The target is a CULT domain-containing protein from Desulfosarcina.

Target sequence: MHGQTMMNPVPKPVGQLNLPPSLPNCFLLLRPHSRPQKRRDGDPHTSPDDETATRPDEAVVCRQCLHPITSVVEQRVINSAHVHTFANPSGILFEIACYRNASGCGYIGPTSAEFTWFPGFVWRIAVCTNCLIHLGWRFIAVDGNFFHGLITSRLIFPKI

Starting minibinder sequence: QPEENYSAALRKLLKWVREQKRKFEAAKSAGLLSEEEVRKAESQLRNLDEAVVEYKIQFDPNQ

Backbone model:
């Protein structure tokens, strides 16, 4: 897999995104431990055959609650850079790093194209599924290609 | 907060947030949440309010 890969199979935006439904089901996000981090106590029935291969030394976690958000293997180069700094319409700067999958994110609000930083992509607000802090945006193109732009100051990166 | 100047998208988000708060208060009043769960949910709701503020400033020309 190249650093900037044109995948033959275009990932399907919904079936492969490991995402909650597009509009709100977030009462589950308010209940602690309703879906595990790795520290679920006492449930051996969790299927290990669907386990992501994220190792602790590769995990990118939420700065507020340490919930695993994504991993270094999900890093992507978008528009020639992994990291971008953009201003929103109010002039607030966000430094974001781009990732393909971000299984620790949930999404709130509707999808929007307004003021998108990536032409051809619509976006939806991404939050930590455990603590609900705003972590960034999921960007989805019409062909189903997608990535996450995650606010670097709100993450903890593994030491390389 | 008057909603008449918000986009349809922002109005849906605000309605959803109000529903989450209502569900939390109902569960709390019914005794369904431990003190730790209440503390976590209150923190989650504060973070959600902040996420909504960041959403609003992306779409509200009056700031």

All structures, and all judgements of whether a replacement strengthens, weakens or preserves binding, are computed rather than measured.

## Design 1: p.Gln63Leu

The binder's C-terminal loop residue, Gln63, only grazes target Ser90. With p.Gln63Leu, the complex is predicted to form about as readily as with the starting sequence, which remains the baseline. Leucine finds no lasting contact, suggesting that this end of the chain contributes little.

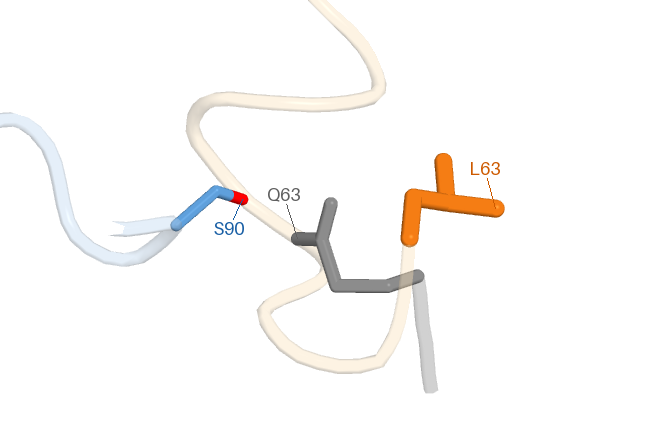
The p.Gln63Leu replacement beside target Ser90, with the old side chain in gray, the new one in orange and target residues in blue. Dashes in these pictures mark polar contacts in a single prediction; only those that persist from model to model count as bonds in the text.

## Design 2: p.Leu13Ala + p.Lys40Asn

Leu13, in the binder's first helix, rests against target Ile108, while Lys40, in its second, hydrogen-bonds to target Asn130. Together, the replacements leave the modelled stability of the complex essentially unchanged, and neither is kept. Ala13 just reaches target Gly109, Asn40 has no stable partner, and binder Gln58 gains a hydrogen bond to target Trp137. The old contacts may be dispensable, or the new bond may offset their loss.

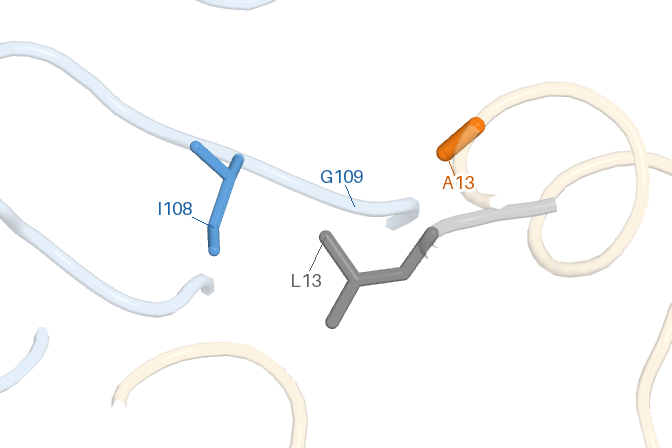
The p.Leu13Ala replacement with target Ile108 and Gly109.

## Design 3: p.Glu37Phe

Glu37, in the binder's second helix, has no persistent contact with the target. Introducing p.Glu37Phe roughly conserves predicted affinity, so the baseline stands. The ring settles against target Leu30, while binder Glu54 trades its bonds to target His134 and Arg154 for contacts with Asn88 and Trp137. Any benefit of the added hydrophobic contact may be cancelled by such rearrangements.

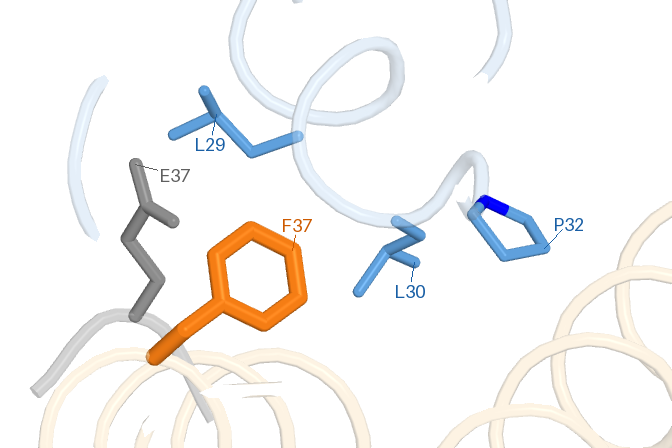
The p.Glu37Phe replacement with target Leu29, Leu30 and Pro32.

## Design 4: p.Leu48Phe

Leu48, in the binder's second helix, lightly touches target Ile108 and Leu132. If it becomes phenylalanine, the complex is expected to form far less readily, and the replacement is discarded. The variant cannot be placed reliably on the target, so its contacts are unknown. Although the neighbouring surface is hydrophobic, a larger, rigid ring may not fit there.

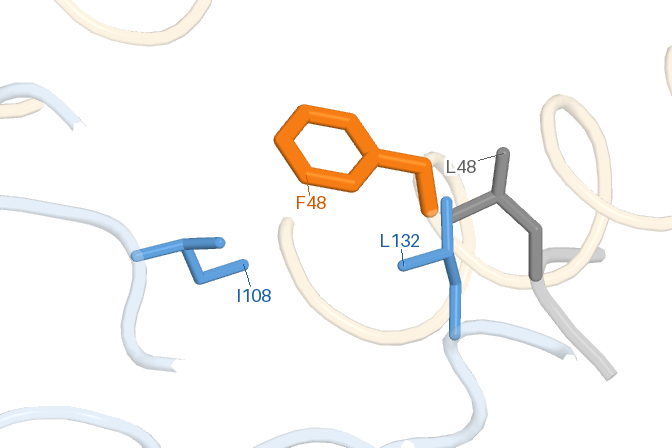
The p.Leu48Phe replacement with target Ile108 and Leu132.

## Design 5: p.Phe59Tyr

Near the end of the binder's second helix, Phe59 lies against target Glu114, Phe115 and Trp123. The computed effect of p.Phe59Tyr is a large stabilization of the complex, and this design becomes the baseline.

The binder shifts, bringing Tyr59 against target Ser112. Binder Glu54 gives up its bonds to target His134 and Arg154, instead hydrogen-bonding to Asn88 and meeting Ile125 and Trp137, while binder Leu13 leaves target Ile108. A hydroxyl plausibly suits the ring to a partly polar surface, though the gain may arise from the wider repositioning.

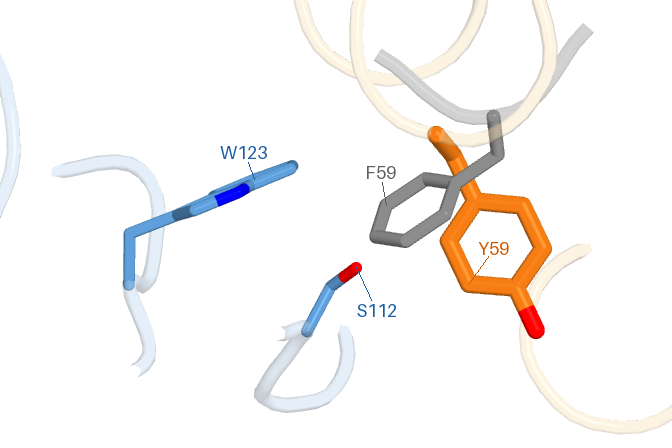
The p.Phe59Tyr replacement with target Ser112 and Trp123, the old binder superimposed on the new pose.

## Design 6: p.Gln58Glu

In the baseline's second helix, Gln58 sits against target Trp123 and Trp137 and hydrogen-bonds to the latter. With p.Gln58Glu, predicted affinity is severely compromised, so glutamine stays. In a shifted pose, Glu58 keeps the bond to target Trp137 but contacts Asn88 in place of Trp123, and binder Glu54 loses its recently acquired contacts. Since glutamate and glutamine are similar in size, the likely cost is a negative charge partly buried among aromatic rings.

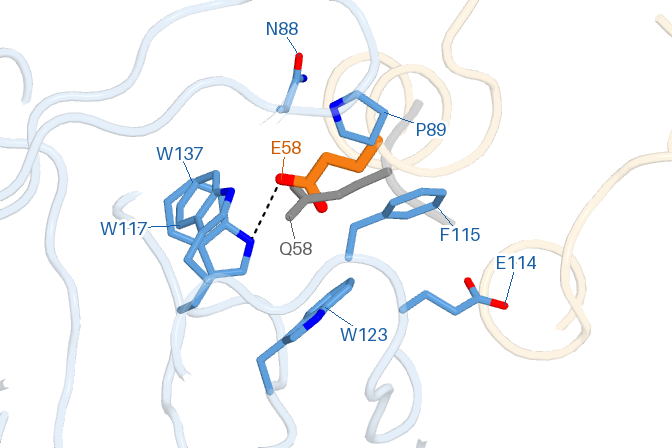
The p.Gln58Glu replacement among target residues including Asn88, Trp123 and Trp137.

## Design 7: p.Asn47Asp

Midway along the binder's second helix, Asn47 hydrogen-bonds to the backbone of target Cys131 and nestles against Leu132 and Ile133. After p.Asn47Asp, the complex is predicted to form much less readily, and the baseline is retained. No dependable bound arrangement emerges. Aspartate preserves the shape but adds a charge and lacks the amide's hydrogen-bond donor, probably a poor match for backbone flanked by hydrophobic side chains.

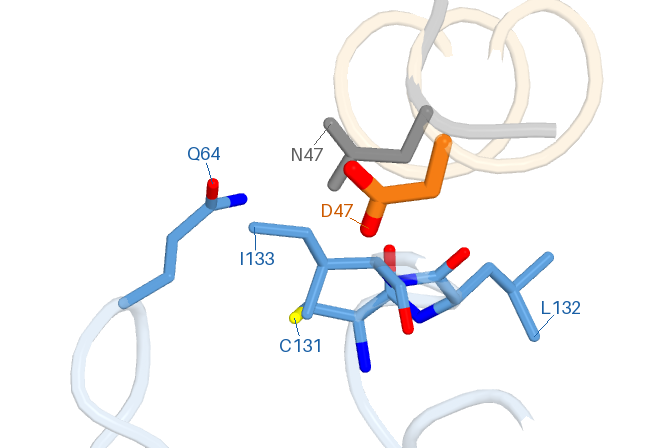
The p.Asn47Asp variant overlaid on the earlier design's pose, with target Gln64, Cys131, Leu132 and Ile133.

## Design 8: p.Lys23Glu + p.Glu54Asp

Lys23, in the binder's first helix, brushes target Asn25. Glu54, in its second, hydrogen-bonds to target Asn88 and contacts Phe94, Ile125, His134 and Trp137. The pair leaves the modelled complex about as stable as before and is not carried forward. Glu23 makes no sustained contact, while the shorter Asp54 hydrogen-bonds to target His134 as the binder moves. This bond may compensate for the lost reach.

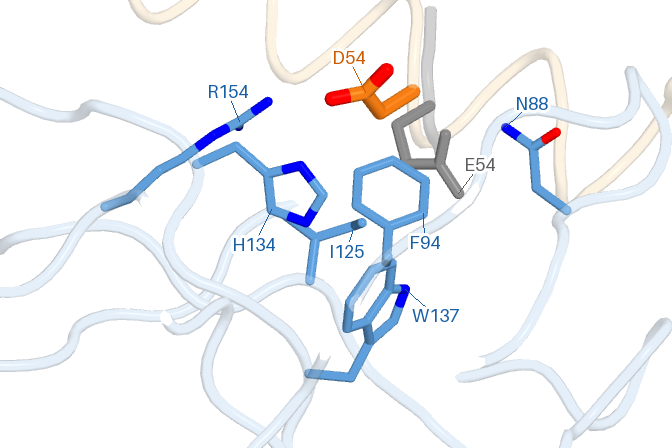
The p.Glu54Asp replacement among target residues including Asn88, His134 and Trp137.

## Design 9: p.Ile57Gly

Ile57, in the binder's second helix, leans on the target's Asn88, Pro89 and Ser90. Introducing p.Ile57Gly lowers predicted affinity, and the baseline stands. Glycine only skims those residues, and in the altered pose binder Glu54 returns to target His134 and Arg154. Lost side-chain packing and glycine's weak preference for helices could both contribute.

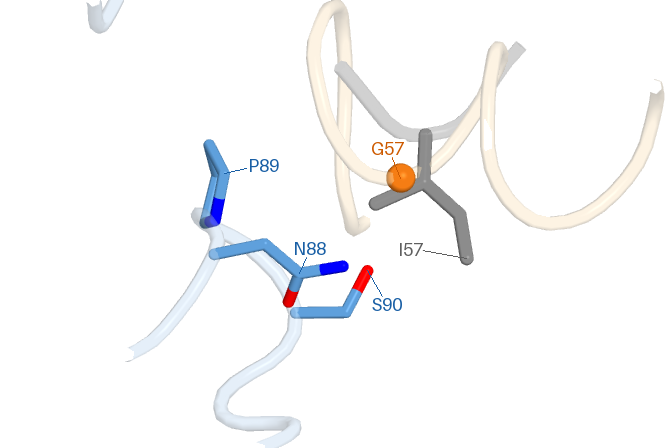
The p.Ile57Gly replacement with target Asn88, Pro89 and Ser90.

## Design 10: p.Gln58Asp

Binder Gln58 contacts target Trp123 and hydrogen-bonds to Trp137. If it becomes aspartate, the complex is expected to form far less readily, so the replacement is dropped. Asp58 loses both tryptophans and scarcely reaches target Pro89, while the binder shifts and its Glu54 leaves target Asn88, Ile125 and Trp137. Shortening may matter, but the longer glutamate also fares poorly, which points to charge as the shared problem.

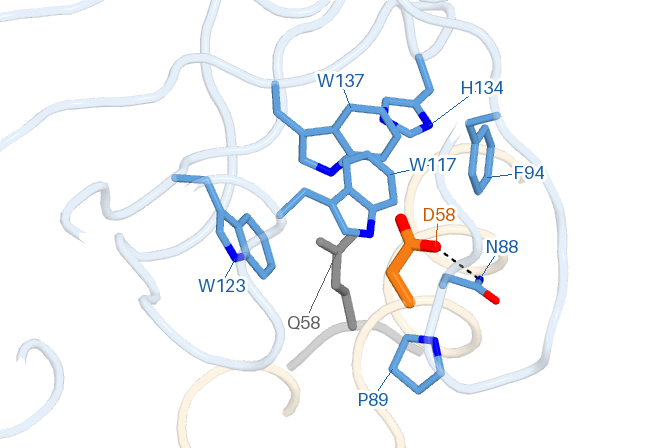
The p.Gln58Asp replacement among target residues including Pro89, Trp123 and Trp137.

## Design 11: p.Ile57Gly + p.Gln58Asp

Binder Ile57 covers target Asn88 to Ser90, and the adjacent Gln58 engages target Trp123 and Trp137. The combined replacements are predicted to destabilize the complex and are not kept. Gly57 forms a backbone hydrogen bond to target Ser90, whereas Asp58 makes only glancing contact with target Pro89, Glu114 and Phe115.

The penalty is milder than for p.Gln58Asp alone, perhaps because the repositioned binder has this backbone bond and adds hydrophobic packing, with its Trp16 on target Ile108 and its Leu48 on target Leu132.

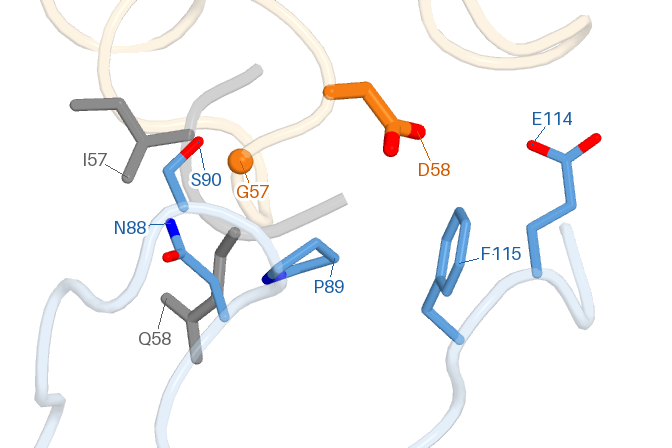
The p.Ile57Gly + p.Gln58Asp pair near target Pro89, Ser90, Glu114 and Phe115, the old binder superimposed on the new pose.

## Design 12: p.Phe24Arg

Phe24, in the binder's first helix, has no regular partner on the target. With p.Phe24Arg, computed affinity is approximately conserved, and the baseline is unchanged. Arginine grazes target Leu132, and a shift brings binder Trp16 onto target Ile108. The position seems too peripheral for even this change of chemistry to matter much.

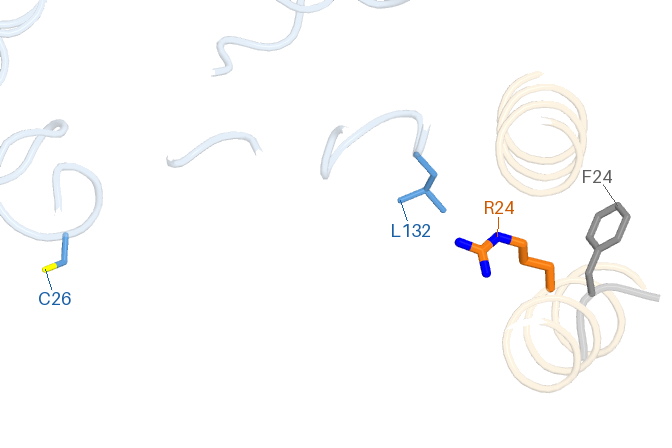
The p.Phe24Arg replacement with target Cys26 and Leu132.

## Design 13: p.Tyr55Asn + p.Ile57Gly

Tyr55, in the binder's second helix, spans target Gly109, Pro110, Trp123 and Ile125 and hydrogen-bonds to the Pro110 backbone. Binder Ile57 rests on target Asn88 to Ser90. Replacing both greatly stabilizes the modelled complex, and this design becomes the baseline.

Asn55 contacts target Ile125 and hydrogen-bonds to His134 and Trp137, while Gly57 lightly touches target Pro89, Ser90 and Phe115. The binder resettles, bringing its Lys12 onto target Pro110 and its Leu13 and Trp16 onto target Ile108. A compact amide may pair with the target's ring nitrogens while the smaller side chains let both helices seat better. Because p.Ile57Gly alone is unfavorable, the gain appears to need Asn55, but whether it also needs Gly57 is untested.

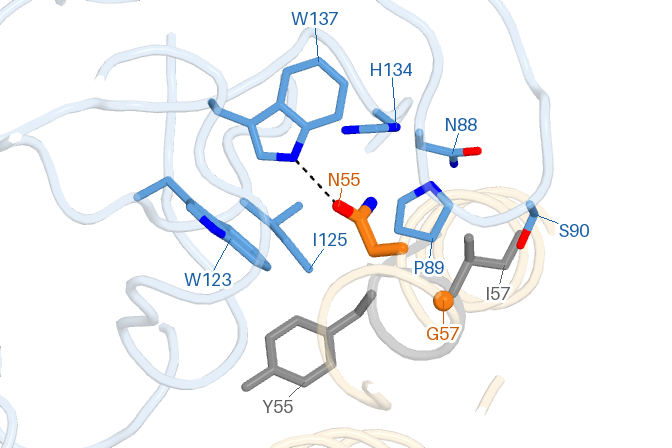
The p.Tyr55Asn + p.Ile57Gly pair among target residues including Pro89, Ile125, His134 and Trp137.

## Design 14: p.Leu13Val + p.Asn47Thr

Binder Leu13 now contacts target Ile108 and Gly109, and binder Asn47 still bonds to the backbone of target Cys131. Introduced together, the replacements sharply reduce predicted affinity, and both are discarded. No trustworthy pose is available to explain this. Both new residues are β-branched and may strain their helices, and threonine may miss the backbone bond, but their effects cannot be separated.

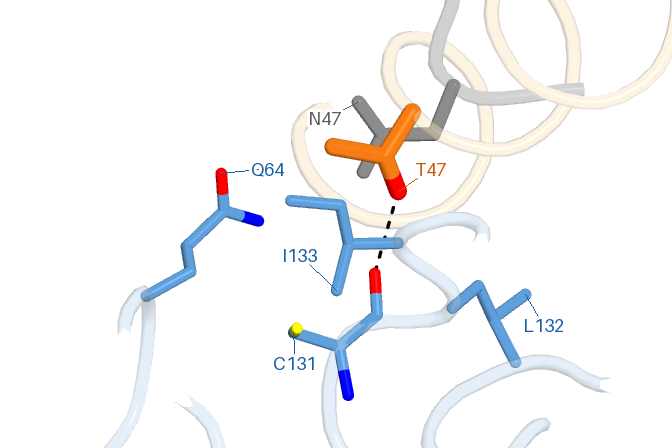
The p.Asn47Thr replacement with target Gln64, Cys131, Leu132 and Ile133.

## Design 15: p.Gln58Glu

In the current baseline, binder Gln58 lies among target Asn88, Pro89, Trp123 and Trp137. With p.Gln58Glu, the complex is expected to form less readily, so glutamine is retained. Glu58 moves to target Ser90, and the displaced binder loses the packing and hydrogen bond between its Tyr59 and target Pro110. The aromatic site again appears to disfavor a carboxylate.

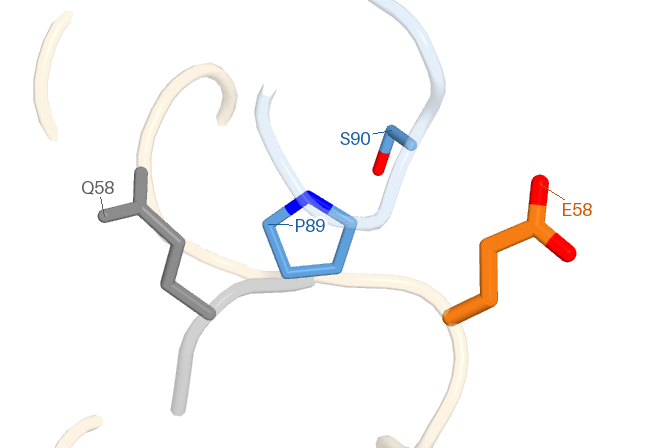
The p.Gln58Glu replacement with target Pro89 and Ser90, the old binder superimposed on the new pose.

## Design 16: p.Ala9Val

Ala9, early in the binder's first helix, sits against target Pro110. The predicted effect of p.Ala9Val is to destabilize the complex, and alanine stays. Valine still meets the proline, but the pose changes, separating binder Lys12, Gln20 and Tyr59 from target Pro110, Phe27 and Ser112, respectively. The extra bulk probably disturbs a close fit.

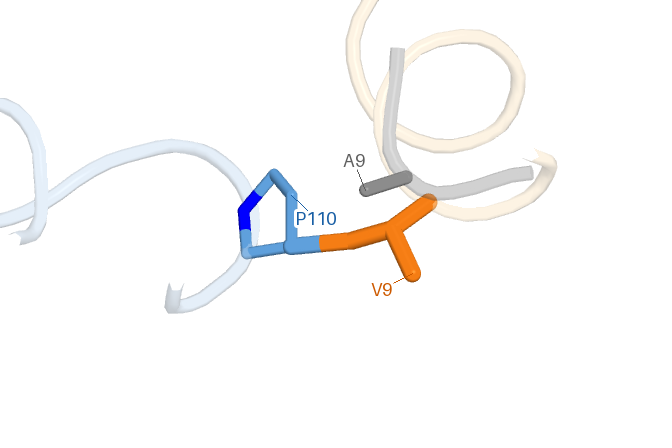
The p.Ala9Val replacement with target Pro110, the old binder superimposed on the new pose.

## Design 17: p.Glu37Asn + p.Asn47Glu

Binder Glu37 has no consistent target contact, whereas binder Asn47 engages the target's Cys131 backbone, Leu132 and Ile133. With both replaced, computed affinity is heavily compromised, and the baseline stands. The variant adopts no well-defined position on the target. Position 47 is the likelier cause, since every design lacking its asparagine fares badly, although this pair does not isolate it.

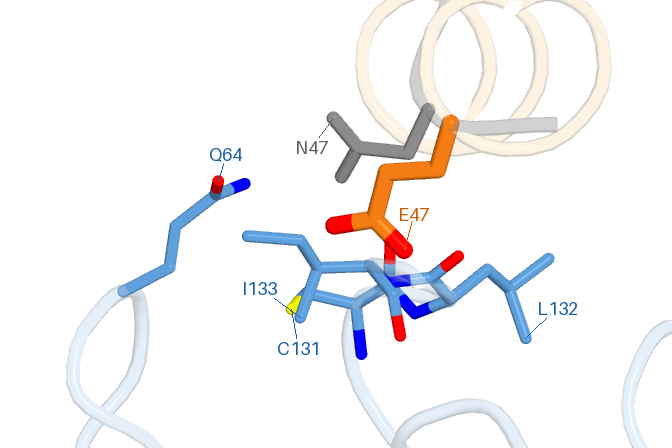
The p.Asn47Glu replacement overlaid on the earlier design's pose, with target Gln64, Cys131, Leu132 and Ile133.

## Design 18: p.Gln20Met

Gln20, in the binder's first helix, lies against target Phe27. If it becomes methionine, the complex is predicted to form about as readily, and the replacement is not adopted. Met20 holds no lasting contact, and binder Lys40 loses its packing against target Asn130, suggesting that neither interaction is essential.

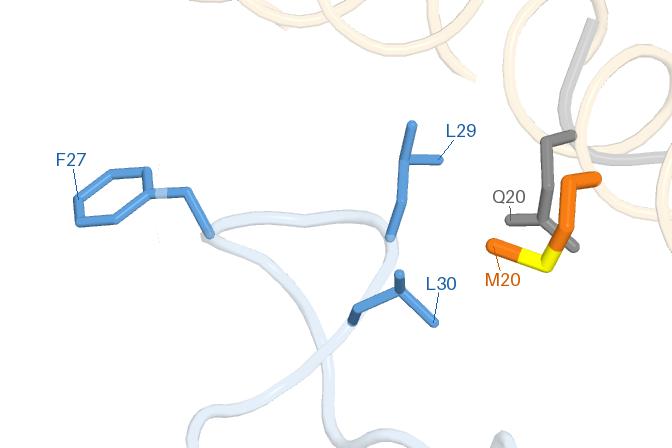
The p.Gln20Met replacement with target Phe27, Leu29 and Leu30.

## The resulting binder and the target's preferences

The best design overall is Design 13, which carries p.Tyr55Asn + p.Ile57Gly + p.Phe59Tyr. Its interface is modelled with confidence, and its predicted binding is far better than that of the start.

Final sequence: QPEENYSAALRKLLKWVREQKRKFEAAKSAGLLSEEEVRKAESQLRNLDEAVVENKGQYDPNQ

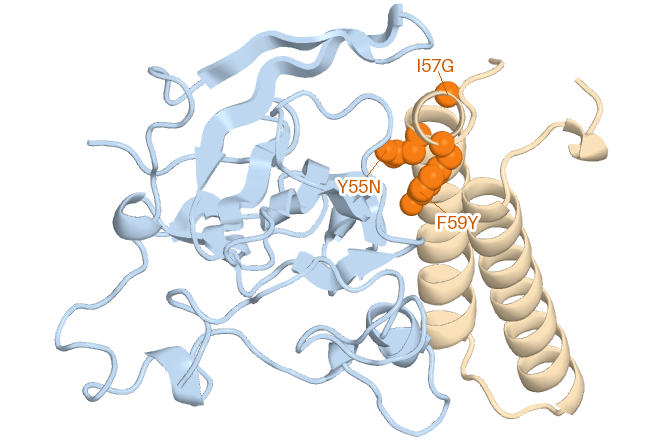
The whole final complex, with the target in pale blue, the binder in pale orange and side chains that differ from the start as orange spheres.

The predictions favor a binder anchored by neutral polar side chains on its second helix. Asn47 bonds to the backbone of target Cys131, Asn55 (accompanied by Gly57) bonds to target His134 and Trp137, and Gln58 lies against target Trp123 and Trp137. At position 59, tyrosine is preferred to phenylalanine, and in the final complex it meets target Ser112 and bonds to the Pro110 backbone. Binder Glu54 pairs with target His134 and Arg154, although its partners vary with the pose.

Close-fitting nonpolar residues appear to support these anchors: a small Ala9 on target Pro110, and Leu13, Trp16 and Leu48 around target Ile108. Binder positions 20, 24, 37 and 63 tolerate the single replacements tried. The predictions argue against an acid at 58, the loss of asparagine at 47, added bulk at 9 or 48, and glycine at 57 while tyrosine remains at 55.